User: The target is V-type ATP synthase subunit F from Desulfurococcus: MRKGRVLVIGDEYLALIGAAGGAHSIVYHNCGETTGKLREVASDYAVLITYKDILSECREILSLIDEEKTLIVELEKPREVSEARVREYYTEIARRYLGMEIPV
The starting nanobody is: EVQLLESGGGEVQPGGSLRLSCAASGFTFSSYFMSWYRQAPGKQREWVSVISYSGYSVYAESVKGRFTISRDNAKNTLYLQMSSLRAEDTAVYYCVRAGGGFFLFLGGEDGYWGQGTLVTVKP

Predicted starting complex, target first:
Amino acid sequence: MRKGRVLVIGDEYLALIGAAGGAHSIVYHNCGETTGKLREVASDYAVLITYKDILSECREILSLIDEEKTLIVELEKPREVSEARVREYYTEIARRYLGMEIPV
Amino acid sequence: EVQLLESGGGEVQPGGSLRLSCAASGFTFSSYFMSWYRQAPGKQREWVSVISYSGYSVYAESVKGRFTISRDNAKNTLYLQMSSLRAEDTAVYYCVRAGGGFFLFLGGEDGYWGQGTLVTVKP
């Protein structure tokens, strides 16, 4: 299996799901920390999964990724207050992009 | 300095239950994701489950619905509640501090591992 083909940058939950699916995962706290981590790795990812809000705050992420080789998946962070609806959202993301079932 | 001490293993009948514990010390427990791994005789280590700082959890498909990971940050303790145990669950179970490196890893690279606790499911 090819390592490091999927990069996940998200909150605690999205990063957890990414890691469980075999992706390289980063918990996003701020742009400087995240881009510092990214400069230490190659930019050979087939897919980047992240939130739109993160990319709005940190456009520099895109400059560190080869956009011609990397599919950028920009997710809306769910704003639902219901835990069941939030779990369903992340279960579908895991199934669609990471090929896994997650009982959250 | 970092220490992880598993306990709670033992022999159990198929369909039975066990609760594993892992006492952690030498680091700020509440700041780390924690994982369980297992290694069956003659096999490579296999990831079982992970729990985040806040209690979000993910499970390997082979244990989903039967095992529950939890943590008590006040007691620096990680748990694995195992139920509906099968012969295939026989393994040494390891407590692992996840996420100590550049990326969030469930275990392995730069991780800290306990000594393990043996679970044997017998006919």
Where do they meet?

Reply: The nanobody's CDR2 loop meets a target helix bearing Glu12, Tyr13, Leu16 and Ala20. CDR3 lies along the target's His24 to Val27 strand and reaches Lys37 and Val41. Numbering is sequential along each chain. All structures here are computed, so every effect on binding is a prediction, not a measurement.

User: What does changing leucine 104 to isoleucine do?

Reply: The variant ranks higher and becomes the parent, the design that further changes build on. This CDR3 residue keeps its backbone hydrogen bond with target Ser25 and trades contact with Ala15 for Ala19 and Val27. Isoleucine's branching favors extended backbones, which may suit pairing with a strand.

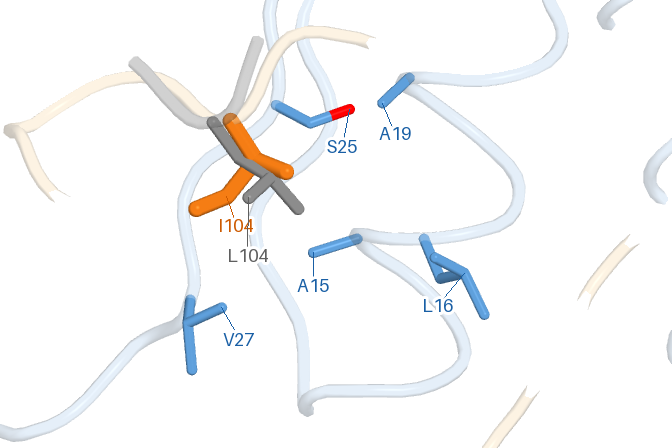
Leucine 104 (gray) to isoleucine (orange), with target Ala15, Ala19, Ser25 and Val27 in blue. Dashes in these pictures mark polar contacts in a single prediction; a bond that most other predictions lack is treated as absent in the text.

User: And serine 52 to asparagine?

Reply: It ranks far lower. In the parent, this CDR2 serine hydrogen bonds to target Glu12. Asparagine may be too large, but the variant has no reliable pose to confirm that.

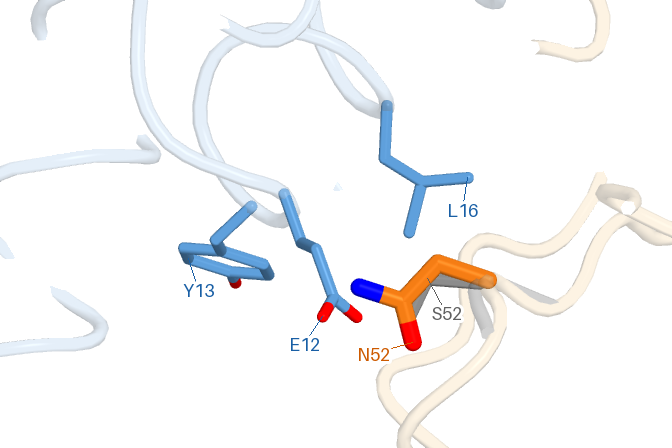
Serine 52 to asparagine, overlaid on the parent's pose near target Glu12 and Leu16.

User: What about phenylalanine 103 to leucine with isoleucine 104 to glycine?

Reply: The pair is predicted to be tolerated, ranking about level, so the parent stays. Position 103 gives up target His24, Ile26 and Val41 but takes over the backbone bond to Ser25 as the pose shifts. Gly104 only grazes target Ala19 and Ala23, and binder Leu106 loses its packing. The surviving backbone bond may help explain the tolerance.

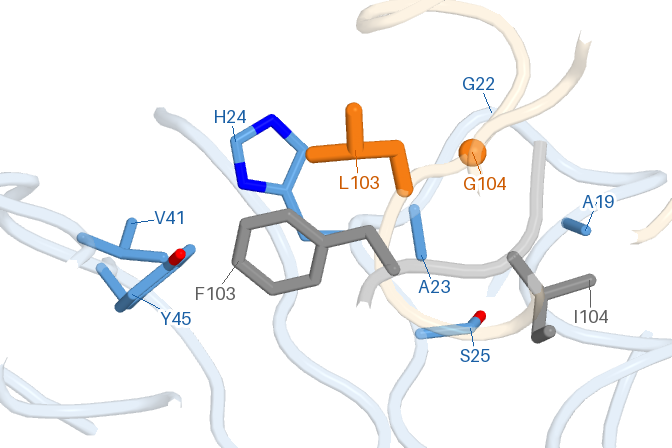
Phenylalanine 103 to leucine and isoleucine 104 to glycine, near target Ala19, His24 and Ser25.

User: Isoleucine 51 to methionine?

Reply: The ranking hardly moves, and the change is not kept. Neither side chain at this CDR2 position touches the target consistently.

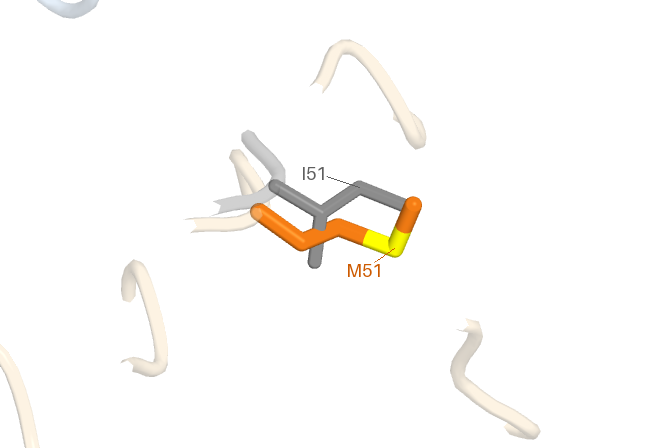
Isoleucine 51 to methionine, with no target residue close enough to draw.

User: How about valine 58 to methionine with phenylalanine 102 to glycine?

Reply: Together they are predicted to boost binding, giving a new parent. Met58 in CDR2 adds target Ile17 to valine's contacts with Leu16 and Ala20. In CDR3, Phe102 lay against target Ile26, Lys37 and Leu38, whereas glycine's backbone hydrogen bonds to Lys37. Binder Phe103 gains target Leu7 and Lys37, and binder Phe33 gains Ala15. This variant alone cannot divide the credit.

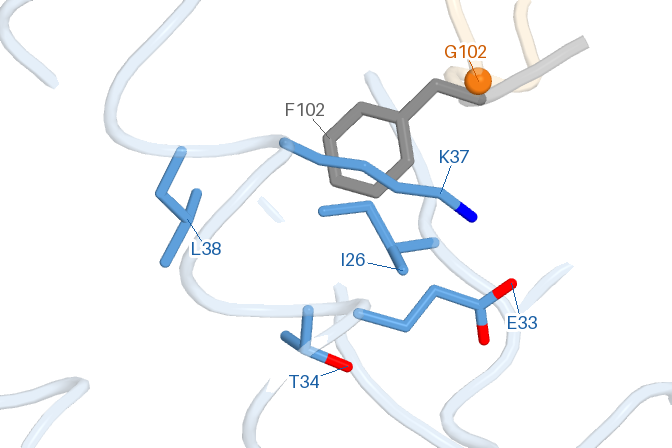
Phenylalanine 102 to glycine, near target Ile26, Lys37 and Leu38.

User: Serine 52 to phenylalanine with serine 54 to threonine?

Reply: That is predicted to be severely damaging. Both CDR2 serines hydrogen bond to target Glu12 in the parent, and no dependable pose emerges for the variant. Crowding around the glutamate is plausible, though either change could be responsible.

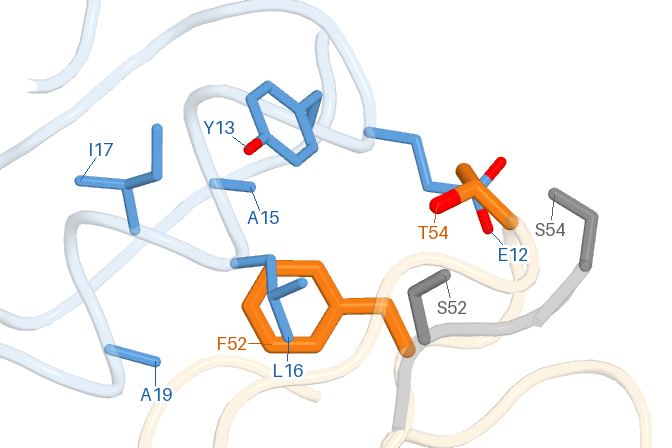
Serine 52 to phenylalanine and serine 54 to threonine, overlaid on the parent's pose near target Glu12 and Leu16.

User: What happens with glycine 102 to tyrosine?

Reply: It ranks lower. The ring rests against target Lys37 and Glu40, but the backbone bond to Lys37 disappears. Binder Phe33 and Phe103 also lose target Ala15 and Leu7, respectively, suggesting that bulk here disturbs the fit elsewhere.

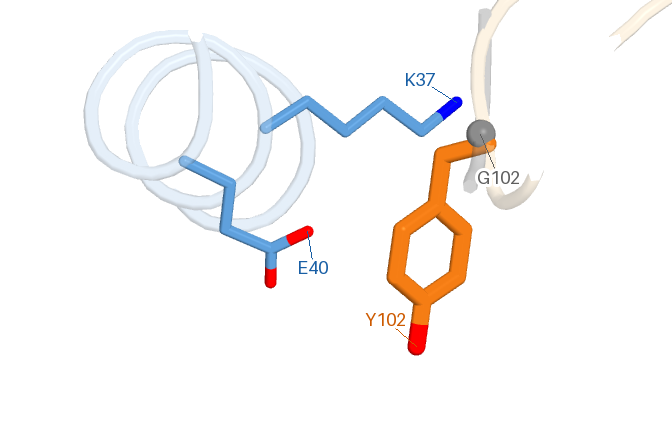
Glycine 102 to tyrosine, beside target Lys37 and Glu40.

User: Tyrosine 56 to phenylalanine?

Reply: This is predicted to be tolerated, with no gain to carry forward. Either ring at this CDR2 position contacts target Glu12 and Tyr13, so the hydroxyl appears dispensable.

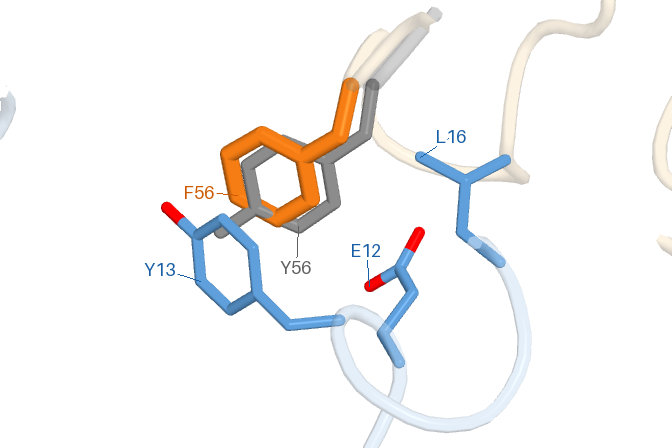
Tyrosine 56 to phenylalanine, beside target Glu12 and Tyr13.

User: And leucine 106 to phenylalanine?

Reply: The change is predicted to diminish binding. This CDR3 position still covers target Ala19 and Ala20, but binder Phe33 and Phe103 again lose Ala15 and Leu7. The larger ring may sit less easily against those alanines.

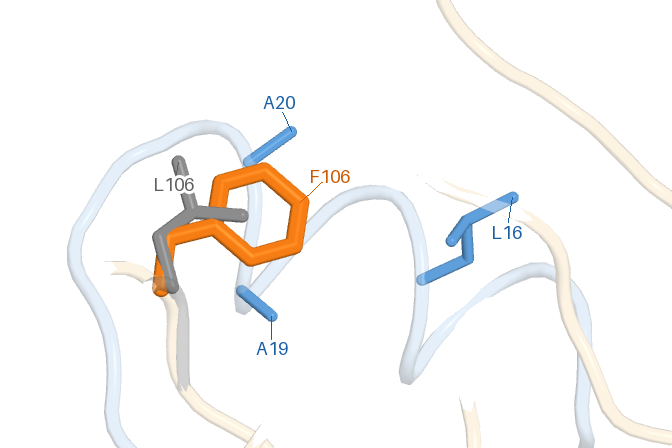
Leucine 106 to phenylalanine, beside target Ala19 and Ala20.

User: How does glycine 102 to tryptophan fare?

Reply: It ranks far below the parent. Tryptophan touches target Lys37 without glycine's hydrogen bond, while binder Phe103 loses Lys37 and binder Tyr56 loses target Tyr13. A large ring here seems to compete with the neighboring Phe103.

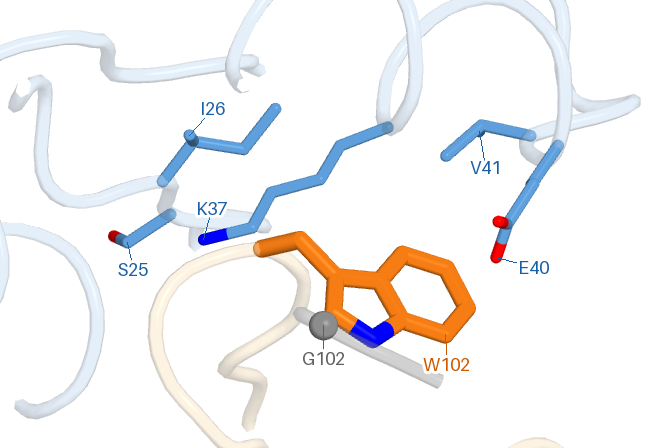
Glycine 102 to tryptophan, near target Ile26, Lys37 and Val41.

User: Tyrosine 56 to asparagine with phenylalanine 103 to arginine?

Reply: The pair is predicted to diminish binding sharply. Asn56 replaces ring packing with a hydrogen bond to target Glu12. Position 103 leaves target Leu7, Ile26, Lys37 and Val41 for His29. The pose shifts, and binder Tyr53 and Ser54 lose their backbone bonds to Glu12. Arginine's positive charge probably suits a greasy patch beside a lysine poorly, though this variant does not isolate it.

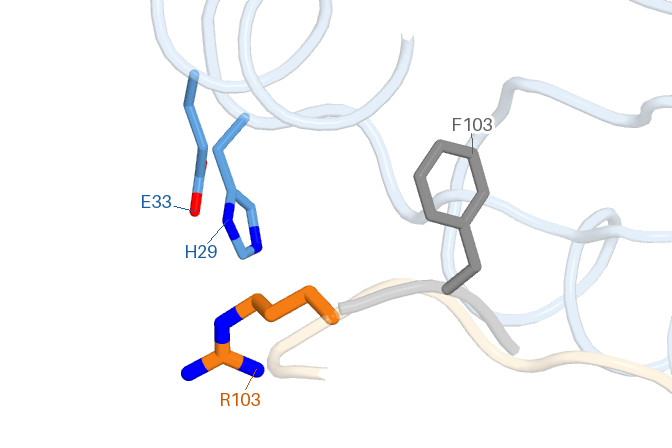
Phenylalanine 103 to arginine near target His29 and Glu33, with the parent overlaid on the new pose.

User: What about methionine 58 to valine?

Reply: The reversal is predicted to be advantageous, and this becomes the parent. Valine keeps target Leu16 and Ala20 but drops Ile17, so contacts alone do not explain the gain. The result points to Gly102 as the helpful half of the earlier pair.

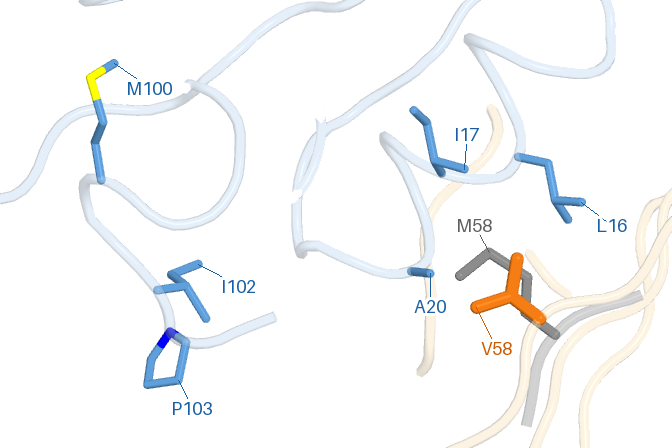
Methionine 58 to valine, near target Leu16, Ile17 and Ala20.

User: Serine 52 to glutamine?

Reply: This variant ranks far lower. Serine hydrogen bonds to target Glu12 while nestling against Leu16. Glutamine is also polar but probably too long, although its pose is too uncertain to read.

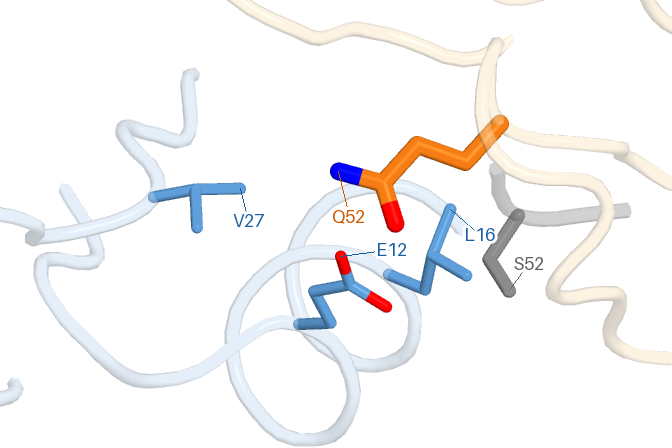
Serine 52 to glutamine, near target Glu12, Leu16 and Val27.

User: And tyrosine 56 to asparagine alone?

Reply: It ranks about the same, leaving the parent in place. Asparagine keeps contact with target Tyr13 and loses Glu12. That tolerance suggests Arg103 caused most of the earlier damage.

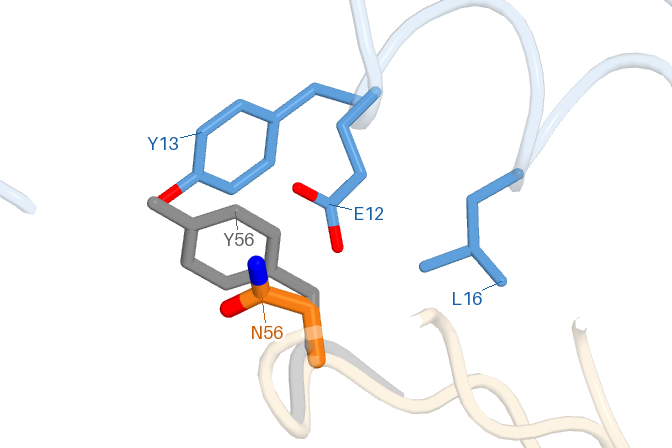
Tyrosine 56 to asparagine, beside target Glu12 and Tyr13.

User: Serine 54 to lysine with tyrosine 56 to threonine?

Reply: These are predicted to be highly damaging together. Lys54 touches target Glu12 but loses serine's side-chain and backbone hydrogen bonds, and binder Tyr53 loses its backbone bond too. Position 56 keeps target Tyr13 and swaps Glu12 for Leu16. Since that position accepts other changes, lysine is the likelier cause, despite a charge that complements glutamate.

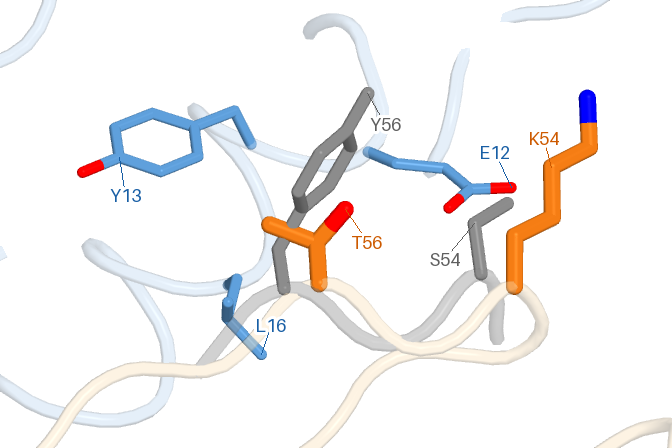
Serine 54 to lysine and tyrosine 56 to threonine, near target Glu12, Tyr13 and Leu16.

User: What does phenylalanine 105 to lysine do?

Reply: It ranks lower. Both residues at this CDR3 position contact target His24, which binder Phe103 now also reaches, but binder Leu106 loses target Ala20. A flexible, charged chain may support the loop less well than a ring.

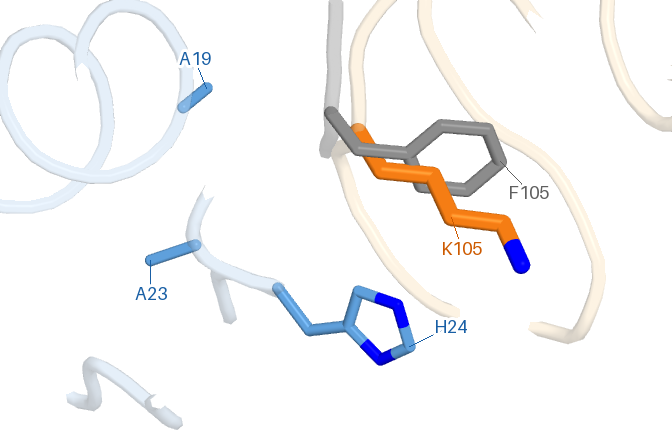
Phenylalanine 105 to lysine, near target Ala23 and His24.

User: And serine 52 to asparagine in this parent?

Reply: It is predicted to diminish binding, though less severely than before. Asparagine preserves the hydrogen bond to target Glu12 and the contact with Leu16, while binder Tyr56 loses Glu12. Supplying the bond is apparently not enough, and serine's small size probably matters too.

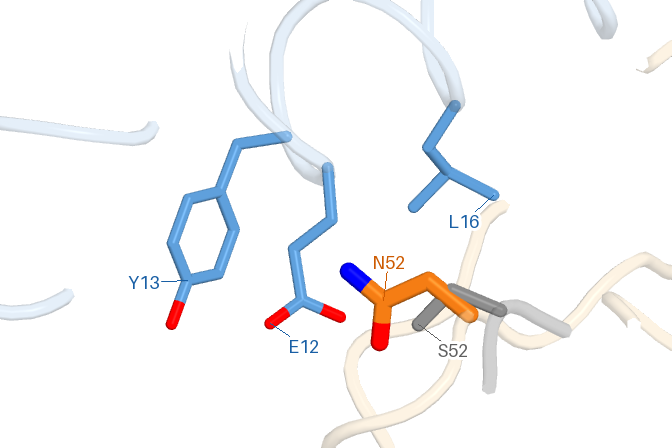
Serine 52 to asparagine, near target Glu12, Tyr13 and Leu16.

User: Which design ranks highest overall?

Reply: The one that carries leucine 104 to isoleucine and phenylalanine 102 to glycine: EVQLLESGGGEVQPGGSLRLSCAASGFTFSSYFMSWYRQAPGKQREWVSVISYSGYSVYAESVKGRFTISRDNAKNTLYLQMSSLRAEDTAVYYCVRAGGGGFIFLGGEDGYWGQGTLVTVKP
It ranks far higher than the start, and its interface is predicted with confidence.

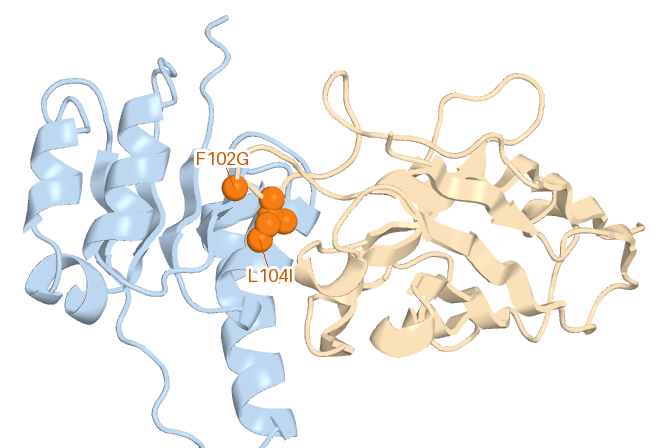
The final complex, with the target pale blue, the binder pale orange and side chains differing from the start as orange spheres.

User: What does this target want from a binder?

Reply: The predictions favor small hydrogen bond donors around target Glu12: binder Ser52 and Ser54, backed by the backbone of Tyr53. Binder Phe33, Trp47, Val50, Val58 and Leu106 cover the helix's hydrophobic face around Leu16 and Ala20, with valine preferred to methionine at 58 and leucine to phenylalanine at 106.

In CDR3, they favor glycine over aromatic rings at 102, a hydrophobic residue at 103, isoleucine over leucine at 104 for pairing with target Ser25, and phenylalanine at 105 against target His24. Binder positions 51 and 56 look permissive, and 103 and 104 can shrink together if the pose adjusts. The predictions argue against enlarging the two serines, adding bulk at 102, or placing positive charge at 105 and probably at 54 and 103.